The target was a small CPxCG-related zinc finger protein from Actinomycetota.

Target sequence: MATSSSGPTATCDSCGRVEPAADVEAVHRVYVTPAAWDVEERIEVVDEVERWCFPCRSSYPHQLVGTEAPEL

Starting binder: SPAELDAAIDRILPYLRREAREFLGELRAKARALRSRELAAAATDFRINFNTIEEGLERRANVSMAIEMFGIHMSKYKEIFRRQ

Predicted structure:
């Protein structure tokens, strides 16, 4: 049985589950202070790169590597 | 077929966007009316989570999971909205 050189699975750095590699994306963790009547929204992007599965990306704030920021 | 999947996503995505936009507006309006930081945070969380779901559908990646997560988030945040 041949194994893909890119690996068919990857481990989520957020939840630890092993997922199909296509579902695990490189992200920057983001901290968000929610906007309210007396404060504006504030977003802090962490420079460190992690790899997150889709359920975690749809549950916790993040920014995909390569979006709105230049690649390395 | 890939073309049938694309057509299905193109049909459902505008509907999900409209539903999300309407509910986000409700969350924000109630948060402001009640001066509720919990609802304000819920609105921010809902928006952020939906952006990921929307992107997944737009890329035709994680389609079944994106639809499932949308249902989970709608249910979760509607309960938070109801309790306030």
């Amino acid at each position: 049985m041949a194994t893909s050189s890119s690996g068919p699975t990857a481990t989520c750095d957020s939840c630890g589950r092993v997922e199909p590699a296509a579902d695990v994306e490189a992200v920057h963790r983001v901290y968000v202070t929610p906007a309210a009547w007396d404060v504006e929204e504030r977003i802090e992007v962490v420079d460190e790169v992690e790899r997150w599965c889709f359920p975690c990306r749809s549950s916790y704030p993040h920014q995909l590597v390569g979006t709105e920021a230049p690649e390395l | 077929s890939p073309a049938e999947l694309d057509a299905a996503i193109d049909r459902i995505l505008p509907y999900l966007r409209r539903e999300a936009r309407e509910f986000l507006g409700e969350l924000r309006a109630k948060a402001r009316a009640l001066r509720s930081r919990e609802l304000a945070a819920a609105a921010t969380d809902f928006r952020i989570n939906f952006n990921t779901i929307e992107e997944g559908l737009e890329r035709r990646a994680n389609v079944s999971m994106a639809i499932e997560m949308f249902g989970i988030h709608m249910s979760k945040y509607k309960e938070i909205f109801r309790r306030q």

Every structure and binding outcome here was computed rather than measured.

## Mutant 1: N62H and M65S

We began with two binder replacements. N62, in a loop, had hydrogen-bonded to target D23 and touched F54, while M65, in helix 3, had rested on target F54 and P55. Compared with the start, this mutant showed a predicted gain in affinity and became the working design.

H62 lay against D23 and F54 and hydrogen-bonded to target R57, while S65 kept only F54. Histidine's flat, polar ring plausibly suited this mixed patch, though neither replacement was tested alone.

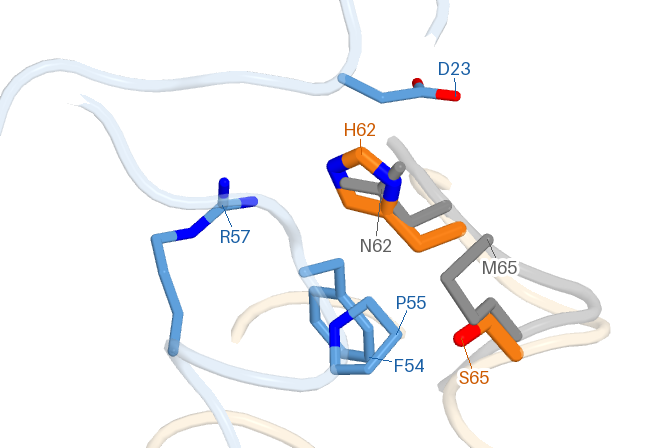
N62H and M65S beside target D23, F54, P55 and R57, with old side chains gray, new ones orange and target residues blue. The close-ups each come from a single predicted structure, whose polar contacts are dashed; only those that persist from model to model count as bonds in the text.

## Mutant 2: T44D, S65T and H73N

T44, in helix 2, had touched target P34, S65 had touched F54, and H73 had met S59 and hydrogen-bonded to the S58 backbone. With these replacements, the complex was predicted to be far less stable.

T65 and N73 still reached F54 and S58, but D44 sat near the target's negative E41, and salt bridges to target D38 and E41 disappeared. Repulsion may have contributed.

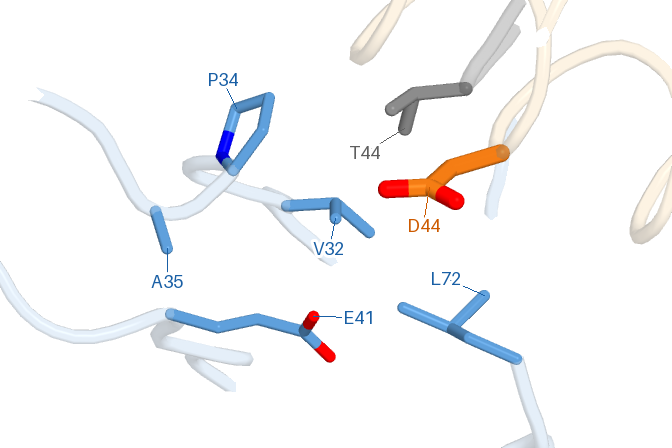
T44D with target V32, P34, E41 and L72.

## Mutant 3: D10E, G56A and K78R

D10 and K78 had no lasting target contact, and G56, in helix 2, had only grazed target F54. Predicted affinity increased, and all three replacements joined the working design.

E10 and R78 stayed clear of the target, while A56 settled against F54. The added methyl group may have filled space and steadied the helix, although its contribution was not isolated.

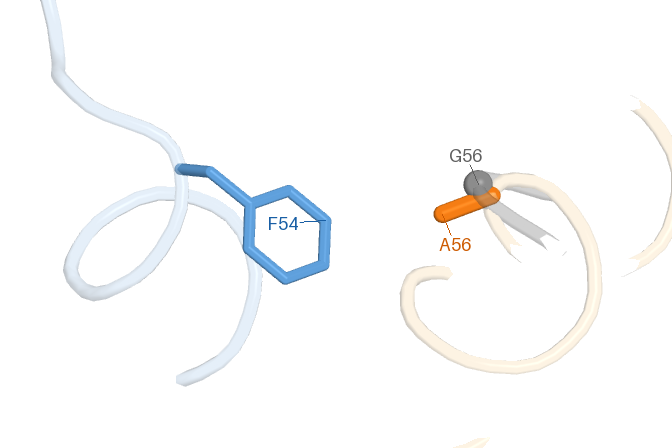
G56A beside target F54.

## Mutant 4: R35S and A66L

R35, in a loop, had lain against target W37, and A66, in helix 3, against target F54. For binding, this mutant was predicted to be severely impaired.

No reliable complex emerged. Serine may have been too short to cover the tryptophan, or leucine too bulky beside F54.

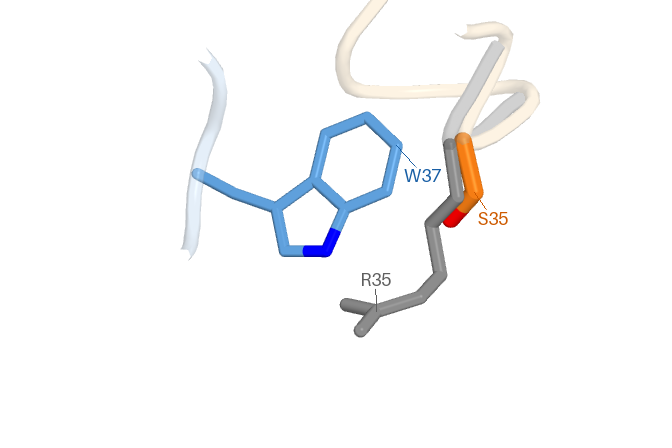
R35S near target W37, overlaid on the earlier design's pose.

## Mutant 5: D45Y

D45, in helix 2, had made no persistent contact with the target. The computed verdict was probably a better binder, and Y45 entered the working design.

The tyrosine hydrogen-bonded to the backbone of target V32 and nestled against P34 and P61. Aromatic rings pack well on prolines, which likely outweighed binder T52 losing its contacts with target R57.

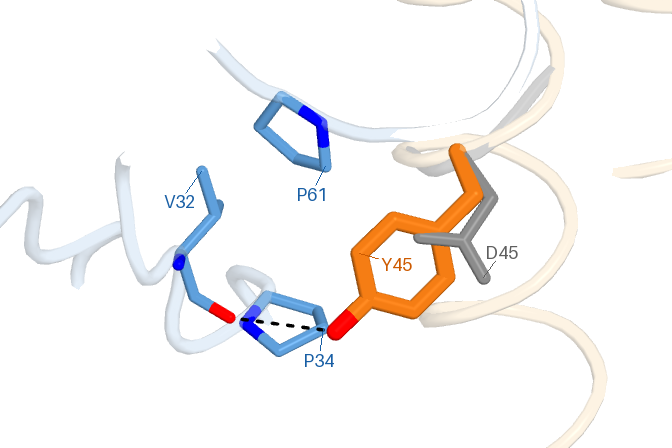
D45Y among target V32, P34 and P61.

## Mutant 6: S36D and M69A

S36, in a loop, had brushed target W37, and M69, in helix 3, had covered target P55 and S58. Against the working design, this binder showed a large predicted loss of affinity.

D36 still only skimmed W37, while A69 lost P55 and scarcely reached S58. Contacts gained elsewhere apparently could not make up for methionine's long nonpolar chain, although the added negative charge may also have hurt.

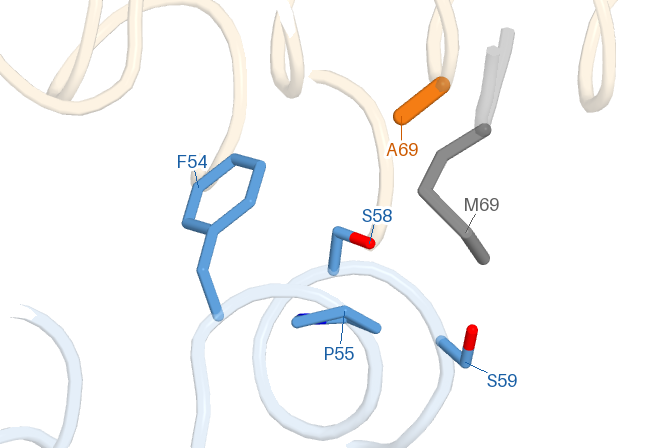
M69A with target F54, P55, S58 and S59.

## Mutant 7: T44D

Next came T44D alone, replacing the threonine that sat on target P34. The modelled complex was much less stable.

D44 left P34 and lay near target E41, and binder I48 lost target V32. This replacement was therefore enough to do the damage, probably by trading a snug contact for repulsion between acids.

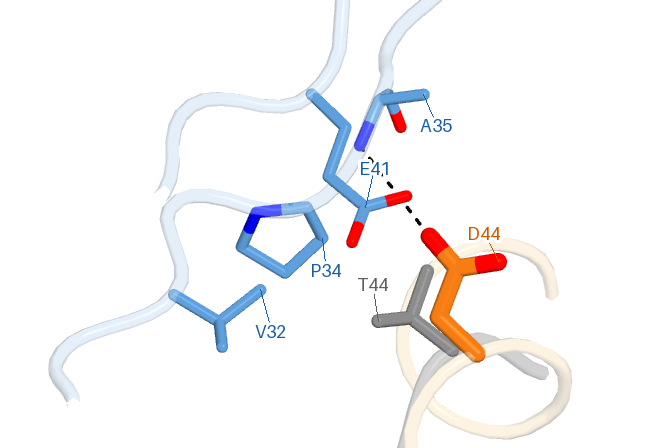
T44D near target V32, P34, A35 and E41.

## Mutant 8: R35F, N51M and H62I

R35 had touched target W37, N51 had hydrogen-bonded to the target's L72 backbone, and H62 had engaged D23, F54 and R57. Predicted affinity fell steeply relative to the working design.

The binder had no dependable placement. Methionine and isoleucine side chains cannot reproduce the former hydrogen bonds, which offered a possible explanation.

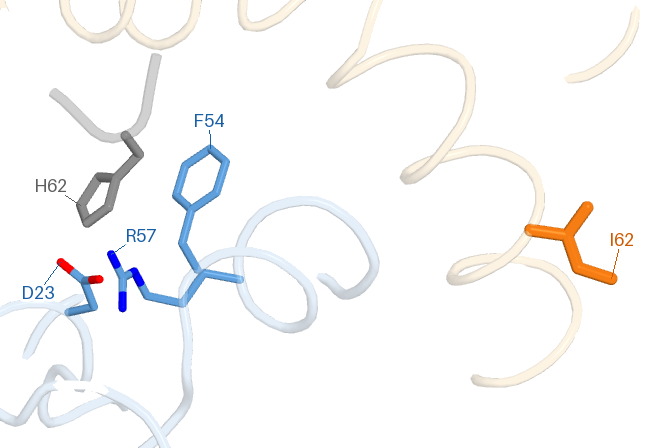
H62I near target D23, F54 and R57, overlaid on the earlier design's pose.

## Mutant 9: Y45V, N51R and E55Y

Y45 had bridged target V32, P34 and P61, N51 had bonded to the L72 backbone, and E55 had sat near the like-charged target E71. Modelled binding was greatly impaired.

The complex was too uncertain to interpret. Valine lacks tyrosine's reach and hydroxyl, but either accompanying replacement could also have been responsible.

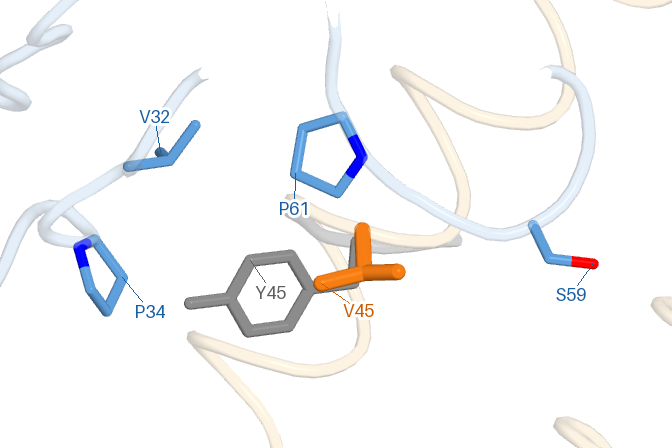
Y45V with target V32, P34 and P61.

## Mutant 10: T44H and N49D

T44 had rested on target P34, and N49, further along helix 2, on target S58 and S59. The prediction pointed to a much worse binder.

No convincing pose was found. Histidine may have crowded threonine's site, or aspartate may have been costly to bury against the serines.

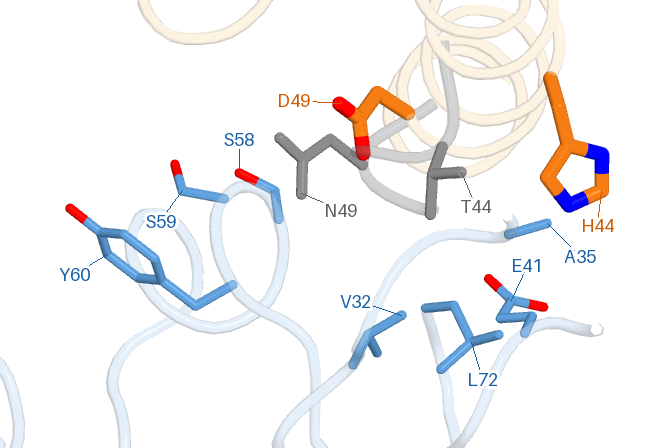
N49D and T44H with target V32, E41, S58 and S59.

## Mutant 11: R37K, I48K and E55R

R37 had touched target W37 and formed a salt bridge with D38. I48 had fitted among target V32, P61 and L72, and E55 had neighboured E71. Compared with the working design, this mutant showed a sharp loss of predicted affinity.

K37 preserved arginine's contacts, and R55 found no steady partner. K48 kept only V32, suggesting that a charged side chain suited this nonpolar patch poorly.

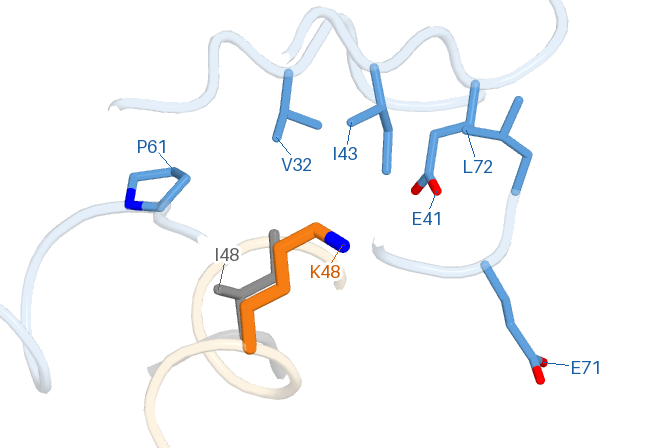
I48K among target V32, P61 and L72.

## Mutant 12: R35F and T44Y

R35 had leaned on target W37, and T44 on target P34. With aromatic rings at both positions, the complex was expected to be far less stable.

F35 retained W37, and Y44 touched V32 and P34 and hydrogen-bonded to target E41. However, binder R47 lost its salt bridge to E41, and I48 lost V32 and L72. The large tyrosine may have displaced its neighbours.

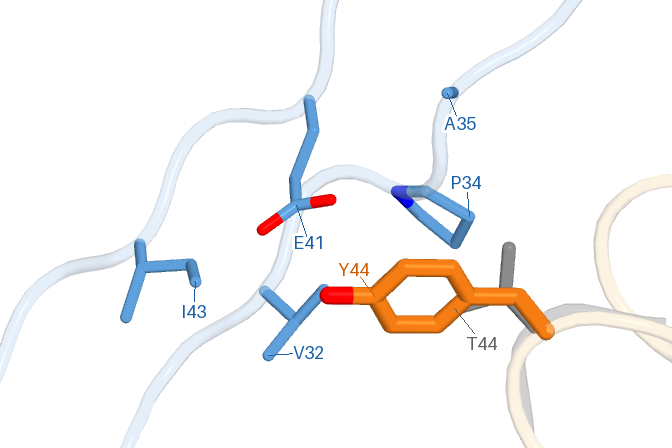
T44Y beside target V32, P34 and E41.

## Mutant 13: A41M, Y45F and A66G

Binder A41 had touched target P34, Y45 had joined the V32 backbone to both nearby prolines, and A66 had met F54. Computed affinity decreased sharply.

M41 stayed on P34, but F45 lost that proline and the hydrogen bond while still touching V32 and P61. G66 hardly reached F54. The missing hydroxyl and methyl groups may both have mattered.

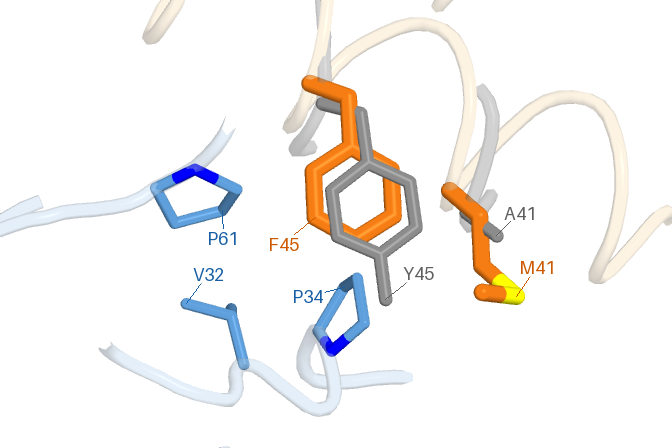
Y45F and A41M with target V32, P34 and P61.

## Mutant 14: S36P and I48T

S36 had grazed target W37, while I48 had contacted V32, P61 and L72. In predicted binding, this mutant was heavily impaired.

It gave no trustworthy complex. Threonine may have been too small and polar for isoleucine's patch, or proline may have distorted the binder's loop.

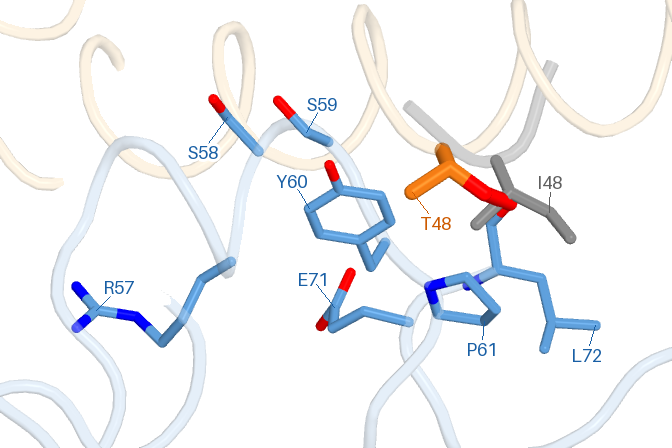
I48T near target P61, E71 and L72.

## Mutant 15: S36I, R47K and E55S

S36 had skimmed target W37, and E55 had lain near E71. R47 had formed a salt bridge with target E41 and a hydrogen bond to the L72 backbone. The computed change was probably neutral, so the working design stayed as it was.

I36 remained peripheral, K47 lost both bonds, and S55 no longer faced a like charge. Relieved repulsion may have offset the losses, or these contacts mattered little.

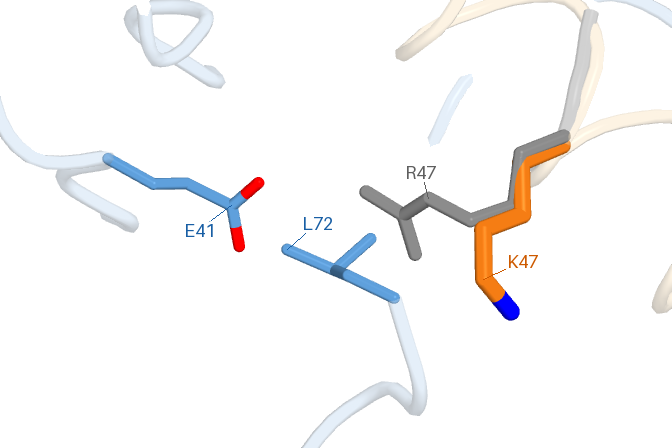
R47K beside target E41 and L72.

## Mutant 16: S36T and T52S

S36 had lightly touched target W37, and T52, in helix 2, had sat against target S58. Relative to the working design, this binder showed a large drop in predicted affinity.

Its position on the target was unresolved. Since position 36 had accepted isoleucine in mutant 15, suspicion fell on the methyl group lost at 52, though it was never tested separately.

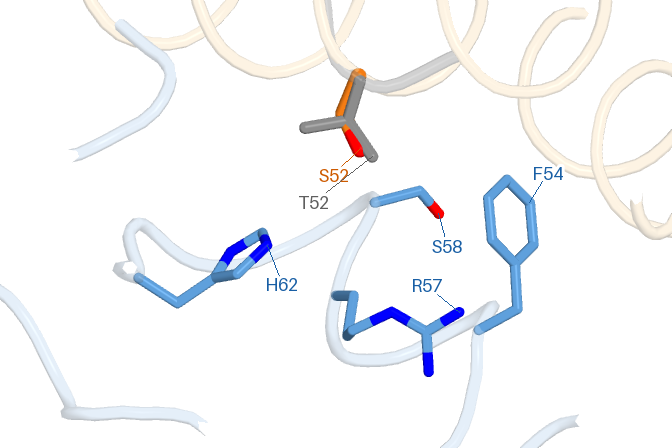
T52S near target F54, R57, S58 and H62, overlaid on the earlier design's pose.

## What the predictions favored

The best design was mutant 5, which carried D10E, D45Y, G56A, N62H, M65S and K78R and was predicted to bind far better than the start.

Final binder: SPAELDAAIERILPYLRREAREFLGELRAKARALRSRELAAAATYFRINFNTIEEALERRAHVSSAIEMFGIHMSKYREIFRRQ

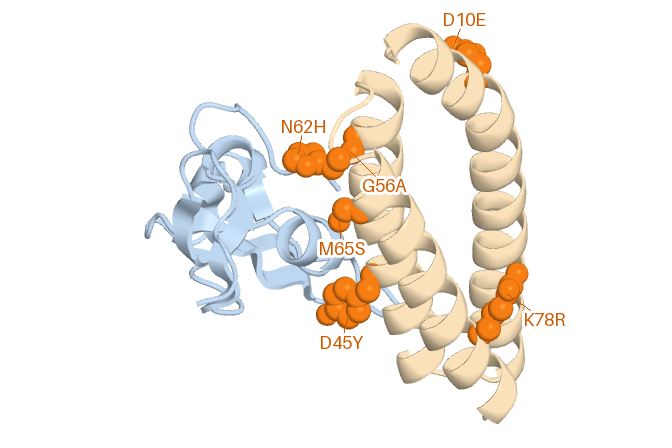
The whole final complex, with the target pale blue, the binder pale orange and side chains differing from the start as orange spheres.

The predictions favored close packing on two target patches. Around V32, P34 and P61, they preferred a compact, uncharged threonine at binder position 44, a hydrogen-bonding tyrosine at 45 and a nonpolar isoleucine at 48. Around F54, P55 and S58, they preferred small residues at 56, 65 and 66, histidine at 62, methionine at 69, and N49 and T52 against the target's serines. Binder R35 and R37 covered target W37, with R37's positive charge meeting D38.

The clearest thing to avoid was an acid at 44, beside target E41. Less certainly, because those replacements came in groups, the predictions disfavored bulk at 44, polarity at 48, loss of the hydrogen-bonding side chains at 45, 51 and 62, and trimming 52 or 69.